Q: The target is phosphohistidine phosphatase from Bacteroidota: MERTLVMIRHAKSSWANPLQSDFERPLNDRGEHDAPMMGERLMKRNLLPDVIIASTAKRAKQTAKKIAKAVGYDERNIVWHEKLYHCIPSVFEEVLYEVADDAKTVYIVAHNPGITEFVNELSDKFCTDNMPTCGMVGARFEAEQWNEFSRTNKEVFLFDYPKNI

The starting minibinder is: MLHLTIREYDLATQEGAIVLEAPVRDKRDGIAVARQYLADRNARNVFVDAFPDDDKHPEVRFTAPNGRRKILYALI

Computed backbone of the complex, before any changes:
């Protein structure tokens, strides 16, 4: 079965409140604009999710909810994982192993640098120095179960970000 | 002249502080100062998010010598 994984870095966040913890830092105005716009680009590509998984950091929650709205995904069905907060690449695999095997398309909303490290491992034909805020990488692979996922031998077919107009 | 602020957070405790403030000539100079700051502290797994064509704040992540995961934001 062909599987699609869309890795998404949270959108641009605010530094307006110097007393605020990193975990609670919200999107800024640009991030609030970019997230629904990038969700609309996913909708236009017909890359609709069966499941959206996201970090519990406020900026990741806000990004995931705005993308969910744009692609017609009920935000109450978003799967929240605390482990995704500034995680290392192996945690993305752990989270994917829990995905129901009837899901074909999965989004993960998370953080640098783990997300950049992860996407650079997926294909020897793709590399980026940096996953931009609200950037997204789409990868395809064949698997009967999500617990067969590995970080190599994927087809990276999408790399997009807000300023890629 | 731009103003560099470096904030450091412990990812487990969410405790943070401003650890450096300095004038810098431009974003490139600010990134170099942040990298030197981390090199002086033997940081490992250093990643600099310096996407050059937006108004983002460079983000620098690292692992401290004691294995604690930390994040450092270089705000310019």
């Amino acid at each position: 079965m062909e599987r699609t994984l869309v890795m998404i870095r949270h959108a641009k966040s605010s530094w307006a409140n110097p007393l605020q913890s990193d975990f609670e830092r919200p999107l800024n105005d640009r991030g609030e604009h970019d997230a629904p716009m990038m969700g609309e680009r996913l909708m236009k590509r017909n890359l609709l999710p069966d499941v959206i998984i996201a970090s519990t950091a406020k900026r990741a929650k806000q990004t995931a909810k705005k993308i969910a709205k744009a692609v017609g995904y009920d935000e109450r069905n978003i799967v929240w994982h605390e482990k995704l907060y500034h995680c290392i690449p192996s945690v993305f695999e752990e989270v994917l192993y829990e995905v129901a095997d009837d899901a074909k398309t999965v989004y993960i909303v998370a953080h640098n640098p783990g997300i950049t490290e992860f996407v650079n491992e997926l294909s020897d034909k793709f590399c980026t120095d940096n996953m931009p805020t609200c950037g997204m990488v789409g990868a395809r692979f064949e698997a009967e179960q999500w617990n067969e996922f590995s970080r190599t031998n994927k087809e990276v077919f999408l790399f997009d970000y807000p300023k890629n107009i | 002249m731009l103003h560099l602020t470096i904030r450091e957070y412990d990812l487990a405790t969410q405790e943070g502080a401003i650890v450096l403030e300095a004038p810098v000539r431009d974003k490139r100079d600010g990134i170099a100062v942040a990298r030197q700051y981390l090199a002086d502290r033997n940081a490992r797994n250093v990643f600099v998010d310096a996407f050059p064509d937006d108004d983002k704040h460079p983000e620098v992540r690292f692992t401290a010598p004691n294995g604690r995961r930390k994040i450092l934001y270089a705000l310019i």

A: Every structure and binding outcome here comes from prediction, not measurement.

Q: If the starting binder acquires D to E at position 49, which way does binding move?

A: Downward, most likely. The edit lengthens an acidic side chain on strand 3 by one carbon. Neither version has a reliable pose, so contacts cannot explain the drop. The start remains the reference.

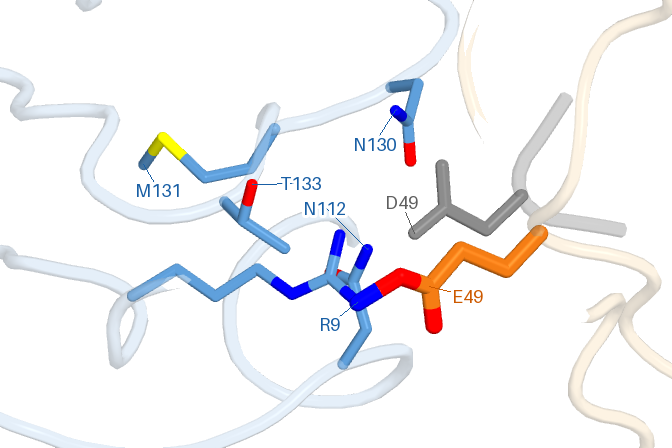
D to E at position 49, with the old side chain gray, the new one orange, and target R9, N112, N130, M131 and T133 blue. Each close-up shows one of several predicted models, with close polar atoms joined by dashes; only those that persist from model to model count as bonds in the text.

Q: With R to F at position 7 and D to Y at position 49, would binding suffer?

A: Yes, it is predicted to suffer. Charges on strands 1 and 3 give way to aromatic rings, but this mutant has no convincing placement either, leaving the cause open.

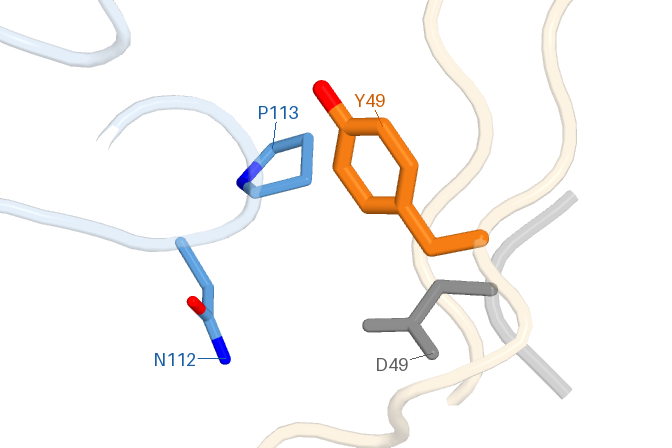
D to Y at position 49 near target N112 and P113, with the old binder laid onto the new pose.

Q: Should F to D at position 51 and R to V at position 61 go into affinity maturation?

A: Yes; they boost predicted binding, and this mutant becomes the reference. A definite pose appears, with binder D51 reaching from a loop to form salt bridges with target K12 and R30, and binder V61 on strand 4 resting against target P113. An acid suits the basic pair and a small hydrophobe suits the proline ring, though their contributions cannot be separated.

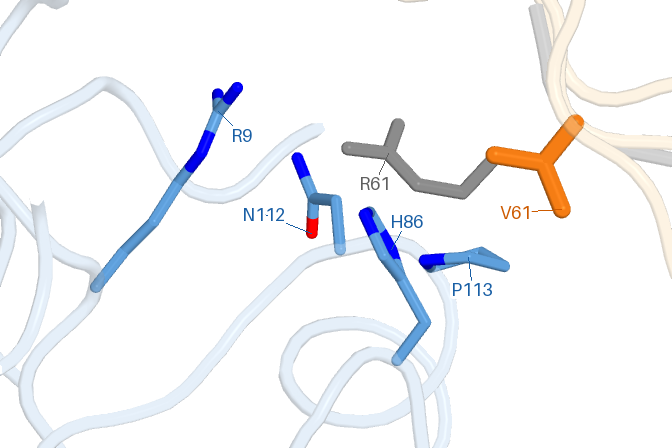
R to V at position 61, with target R9, H86, N112 and P113.

Q: Suppose the reference takes R to D at position 69. Where does binding go?

A: Upward, by prediction, so the edit is kept. On strand 5, binder R69 hydrogen-bonds to the backbone of target H86, whereas D69 has no lasting partner. The pose shifts: binder Y9 meets target W15, and binder Q14 reaches target S21 and the D22 backbone, while contacts with target N112 and K12 are lost. The gain may come from this repositioning.

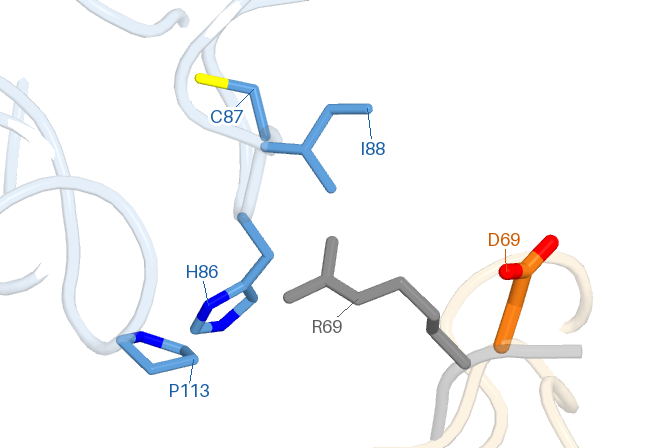
R to D at position 69, with target H86, C87, I88 and P113.

Q: Would Y to L at position 73 hurt binding?

A: Yes, predicted binding suffers greatly. Binder Y73, on strand 5, lies against target W15 and D22 and hydrogen-bonds to target D22, R25, R59 and H86. Leucine keeps only the W15 contact, and the newly gained contacts of binder Y9 and Q14 disappear. This particular pose seems to depend on the tyrosine's polar network.

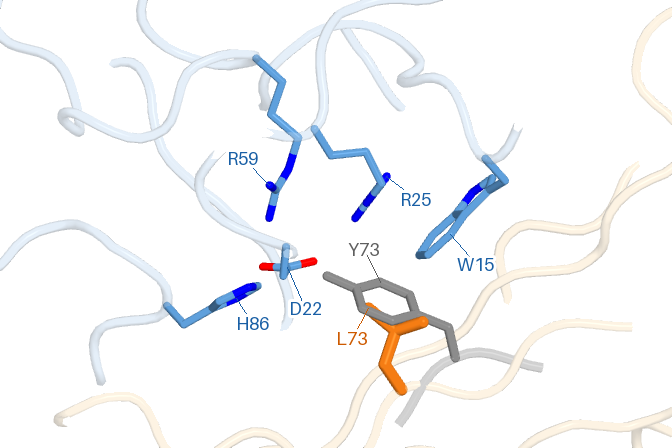
Y to L at position 73, with target W15, D22, R25, R59 and H86.

Q: Are D to L at position 49, E to S at position 59 and Y to W at position 73 worth taking forward?

A: No; they severely undermine modelled binding and leave no dependable pose. In the reference, binder D49 and E59 both form salt bridges with target R9, and E59 hydrogen-bonds to target W15. Removing both acids along with the tyrosine hydroxyl plausibly strips away too much polar pairing.

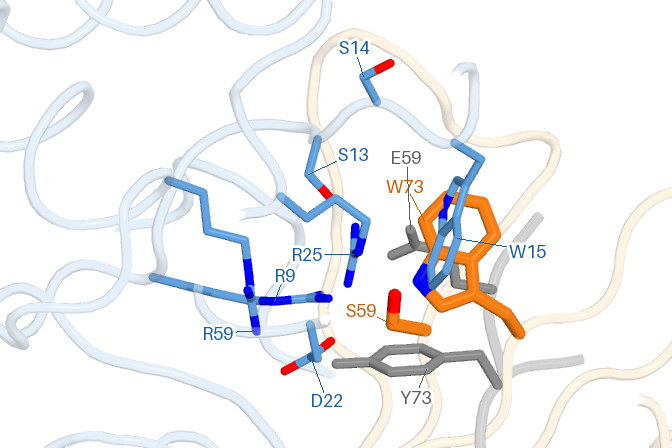
Y to W at position 73 and E to S at position 59, overlaid on the earlier pose near target R9, W15, D22 and R25.

Q: Which direction would D to H at position 49 with I to M at position 71 send binding?

A: Far downward, most likely, with no settled placement. Histidine gives up the negative charge that pairs with target R9, while flexible methionine replaces a branched strand 5 residue lying against target H86. Either could be responsible.

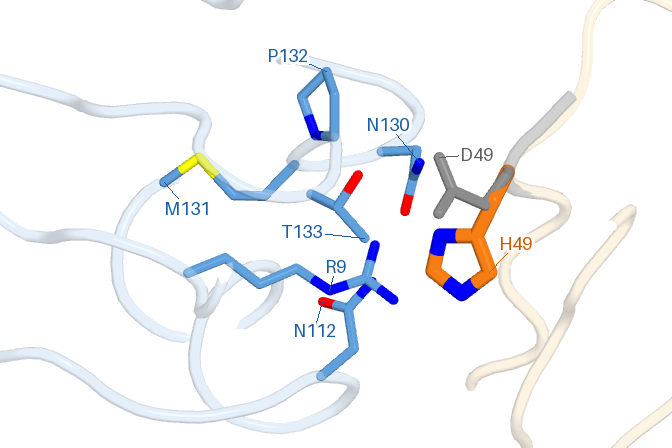
D to H at position 49, overlaid on the earlier pose near target R9, N112 and N130.

Q: If L to E at position 75 were made, would binding suffer?

A: Yes, it is expected to weaken. Both side chains touch target W15 from strand 5, but a charged group is probably a poorer neighbor for that ring. The mutant adds contacts from binder Q14 to target Y85 and from binder D49 to target K12, apparently without making up the difference.

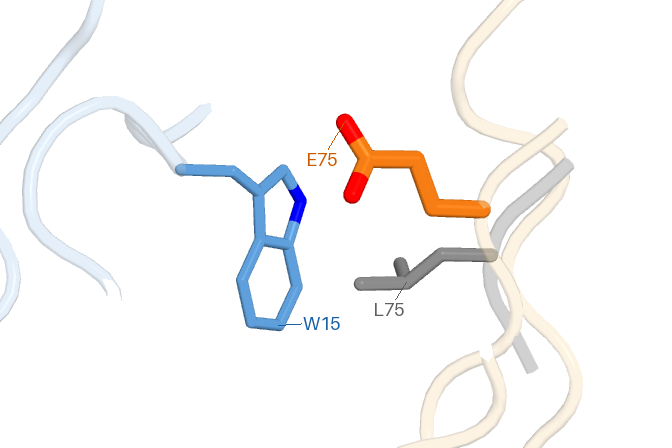
L to E at position 75, with target W15.

Q: Should maturation include N to D at position 45, Y to T at position 73 and L to A at position 75?

A: No; computed binding falls steeply, and the pose becomes uncertain. In the reference, binder loop residue N45 touches target P113 and hydrogen-bonds to target E117, which an aspartate might repel. The other edits shrink two side chains that cover target W15, so several losses may add up.

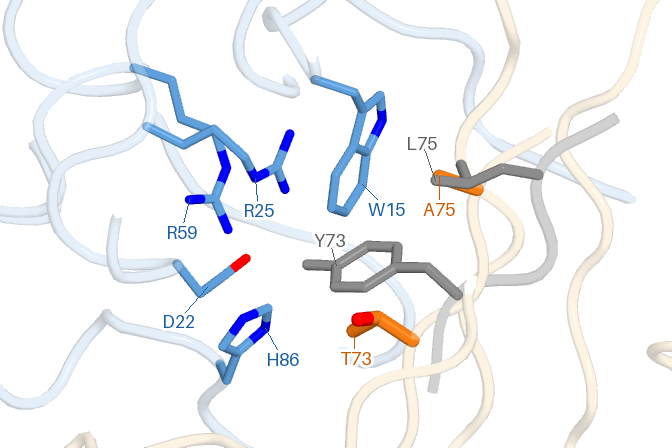
Y to T at position 73 and L to A at position 75, with target W15, D22, R25, R59 and H86.

Q: Imagine F to H at position 47 and I to Y at position 71. How does binding move?

A: Sharply downward, in the prediction. On strand 3, binder H47 retains the phenylalanine's contacts with target P113, T116 and N130 and hydrogen-bonds to the target D129 backbone. Binder Y71 keeps target H86 and adds P113. However, binder Q14 lets go of target S21 and D22, and binder Y73 loses its bond to target R59, suggesting that local gains cost fit elsewhere.

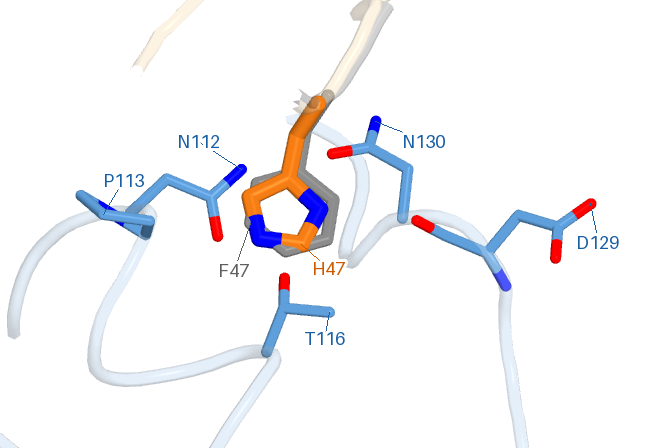
F to H at position 47, with target N112, P113, T116, D129 and N130.

Q: Would binding suffer from Y to P at position 9 and Y to F at position 73?

A: Yes, the predicted loss is large, and no clear pose remains. Both binder tyrosines sit against target W15 and D22 in the reference. Proline removes one ring and may distort strand 1, while phenylalanine keeps the other ring but lacks its hydrogen-bonding hydroxyl.

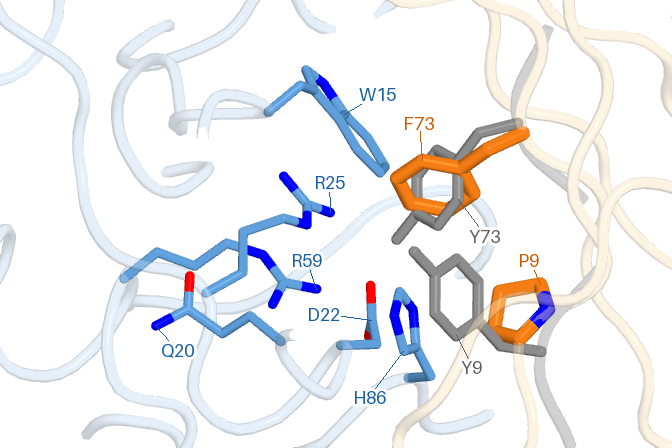
Y to F at position 73 and Y to P at position 9, overlaid on the earlier pose near target W15, Q20, D22 and R25.

Q: Do D to E at position 49, D to A at position 51 and Y to W at position 73 belong in maturation?

A: No; expected binding is much worse, and the mutant cannot be placed reliably. Alanine cannot preserve binder D51's salt bridge to target R30, glutamate changes the reach toward target R9, and tryptophan may be too bulky for the tyrosine's site. The blame cannot be divided.

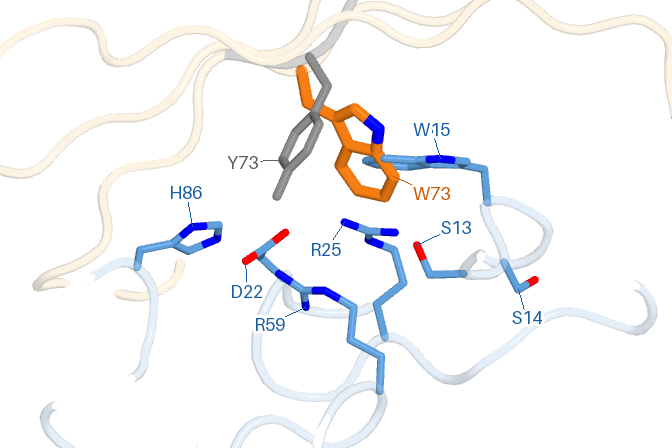
Y to W at position 73, overlaid on the earlier pose near target W15, D22, R25, R59 and H86.

Q: If the reference acquires L to H at position 11, which way does binding go?

A: Far downward, most likely. Binder L11 nestles against target Y85 and H86 from a loop, and with histidine there is no trustworthy pose. Those target rings seem to prefer an aliphatic partner to a more polar ring.

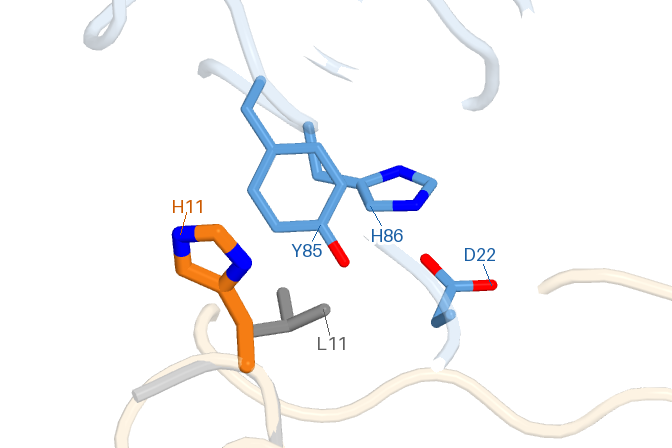
L to H at position 11, overlaid on the earlier pose near target D22, Y85 and H86.

Q: Would P to F at position 58, D to R at position 69 and L to E at position 75 harm binding?

A: No, predicted binding actually improves, and all three enter the reference. Binder R69 regains the backbone of target H86, binder F58 on strand 4 only grazes target W15, and binder E75 has no stable contact. The pose shifts so that binder F47 and D49 engage target N112 and binder D51 recovers target K12, while binder Y9 leaves target W15 and D22. Two of these substitutions are unfavorable alone in earlier comparisons, so the benefit probably depends on the combination.

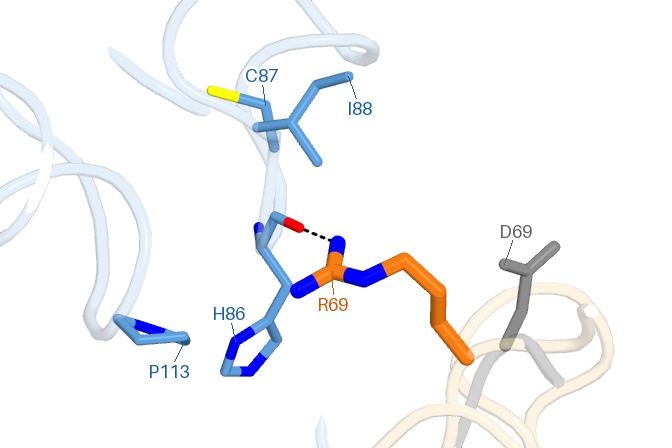
D to R at position 69, with target H86, C87, I88 and P113.

Q: Should L to N at position 11 and Y to K at position 73 be carried forward?

A: No; they greatly undermine modelled binding. Binder N11 touches target Y85 instead of H86. Binder K73 forms a salt bridge with target D22 but also approaches the positive target R25, which may cancel the benefit. Binder D49 loses its hydrogen bonds to target N112 and N130 too.

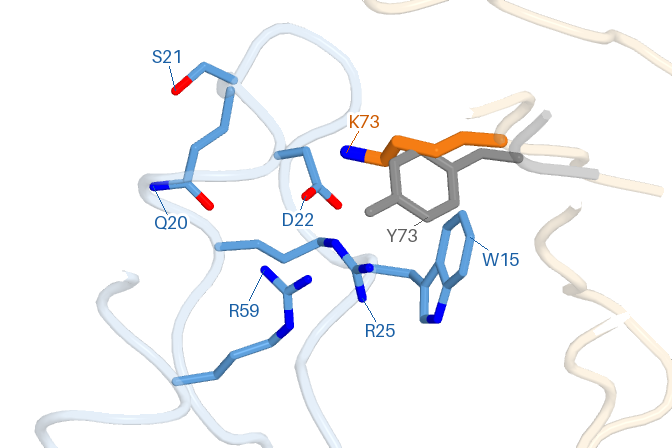
Y to K at position 73, with target W15, Q20, S21, D22, R25 and R59.

Q: On this reference, where would Y to L at position 73 move binding?

A: Upward, by prediction, making this mutant the reference. Leucine keeps contact with target W15 and D22 while giving up hydrogen bonds to target D22 and R25. The tyrosine here already lacks its earlier bonds to target R59 and H86, which may be why it is now dispensable. The contacts do not explain the gain itself, especially as binder E59 comes close to the like-charged target D22.

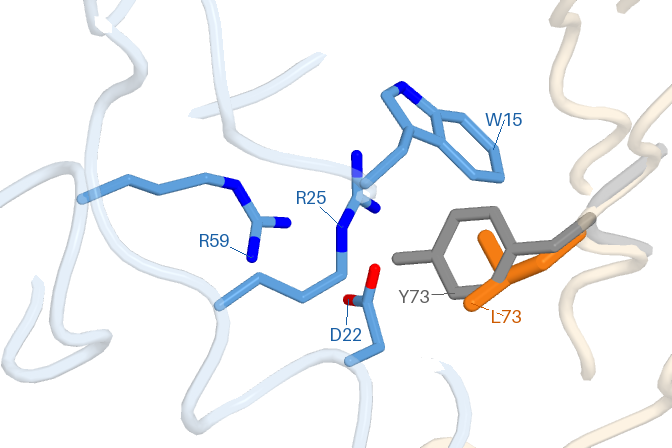
Y to L at position 73, with target W15, D22, R25 and R59.

Q: Would binding suffer with L to F at position 11, F to I at position 58 and E to D at position 75?

A: Yes, it is computed to weaken. Binder F11 still meets target Y85 and H86, binder I58 still just brushes target W15, and binder D75 loses a marginal touch on that ring. Binder E59 even escapes its closeness to target D22, so the contacts offer no clear reason.

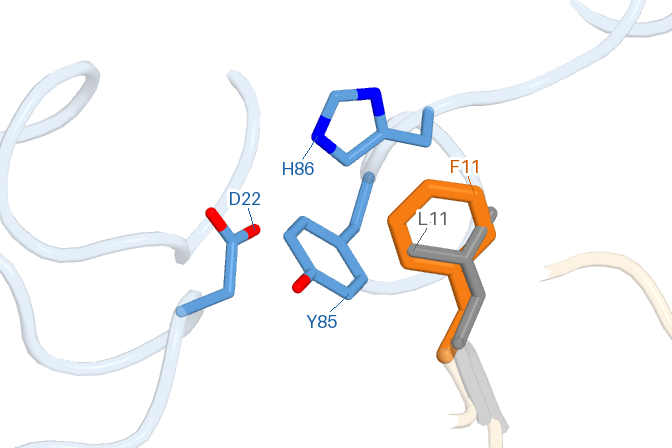
L to F at position 11, with target D22, Y85 and H86.

Q: Should F to M at position 47, V to H at position 61 and L to F at position 73 go into maturation?

A: No; they lower predicted binding. Binder M47 adds target T116 and N130, binder H61 adds target N112, and binder F73 keeps target W15 and D22. Yet binder R7 loses target P18, and binder Q14 no longer lies against target F23 and Y85. Those losses may outweigh the additions.

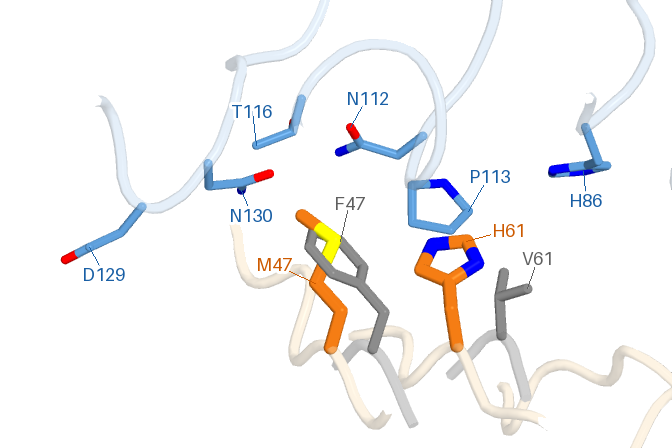
F to M at position 47 and V to H at position 61, with target H86, N112, P113, T116, D129 and N130.

Q: Which design comes out best overall?

A: The one carrying D51, F58, V61, L73 and E75, with R69 as in the start. It has a confident interface and is predicted to bind far better than the starting binder: MLHLTIREYDLATQEGAIVLEAPVRDKRDGIAVARQYLADRNARNVFVDADPDDDKHFEVVFTAPNGRRKILLAEI

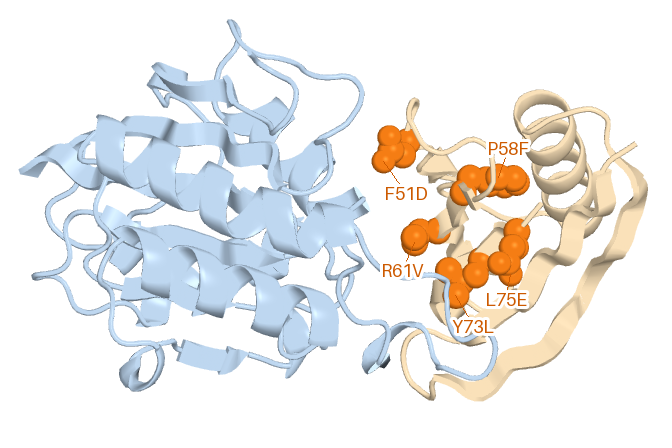
The final complex, with the target pale blue, the binder pale orange, and side chains that differ from the start as orange spheres.

Q: What does this target want from a binder?

A: The predictions favor acids facing its basic residues: binder D49 at target R9, D51 at target K12 and R30, D53 at target K163, D54 at target K12, and E59 at target R25. They also favor nonpolar side chains against its rings, with binder L11 on target Y85 and H86, F47 and V61 on target P113, and L73 on target W15. Binder Q14 and R69 add hydrogen bonds to the target's backbone.

Position 73 depends on the pose: tyrosine is favored where it makes its full polar network, and leucine in the final arrangement. Every mutant that replaces binder D49 or L11 fares worse, though most carry other edits too. The predictions also argue against lysine beside target R25, and against adding contacts around target P113 at the cost of binder Q14's hold.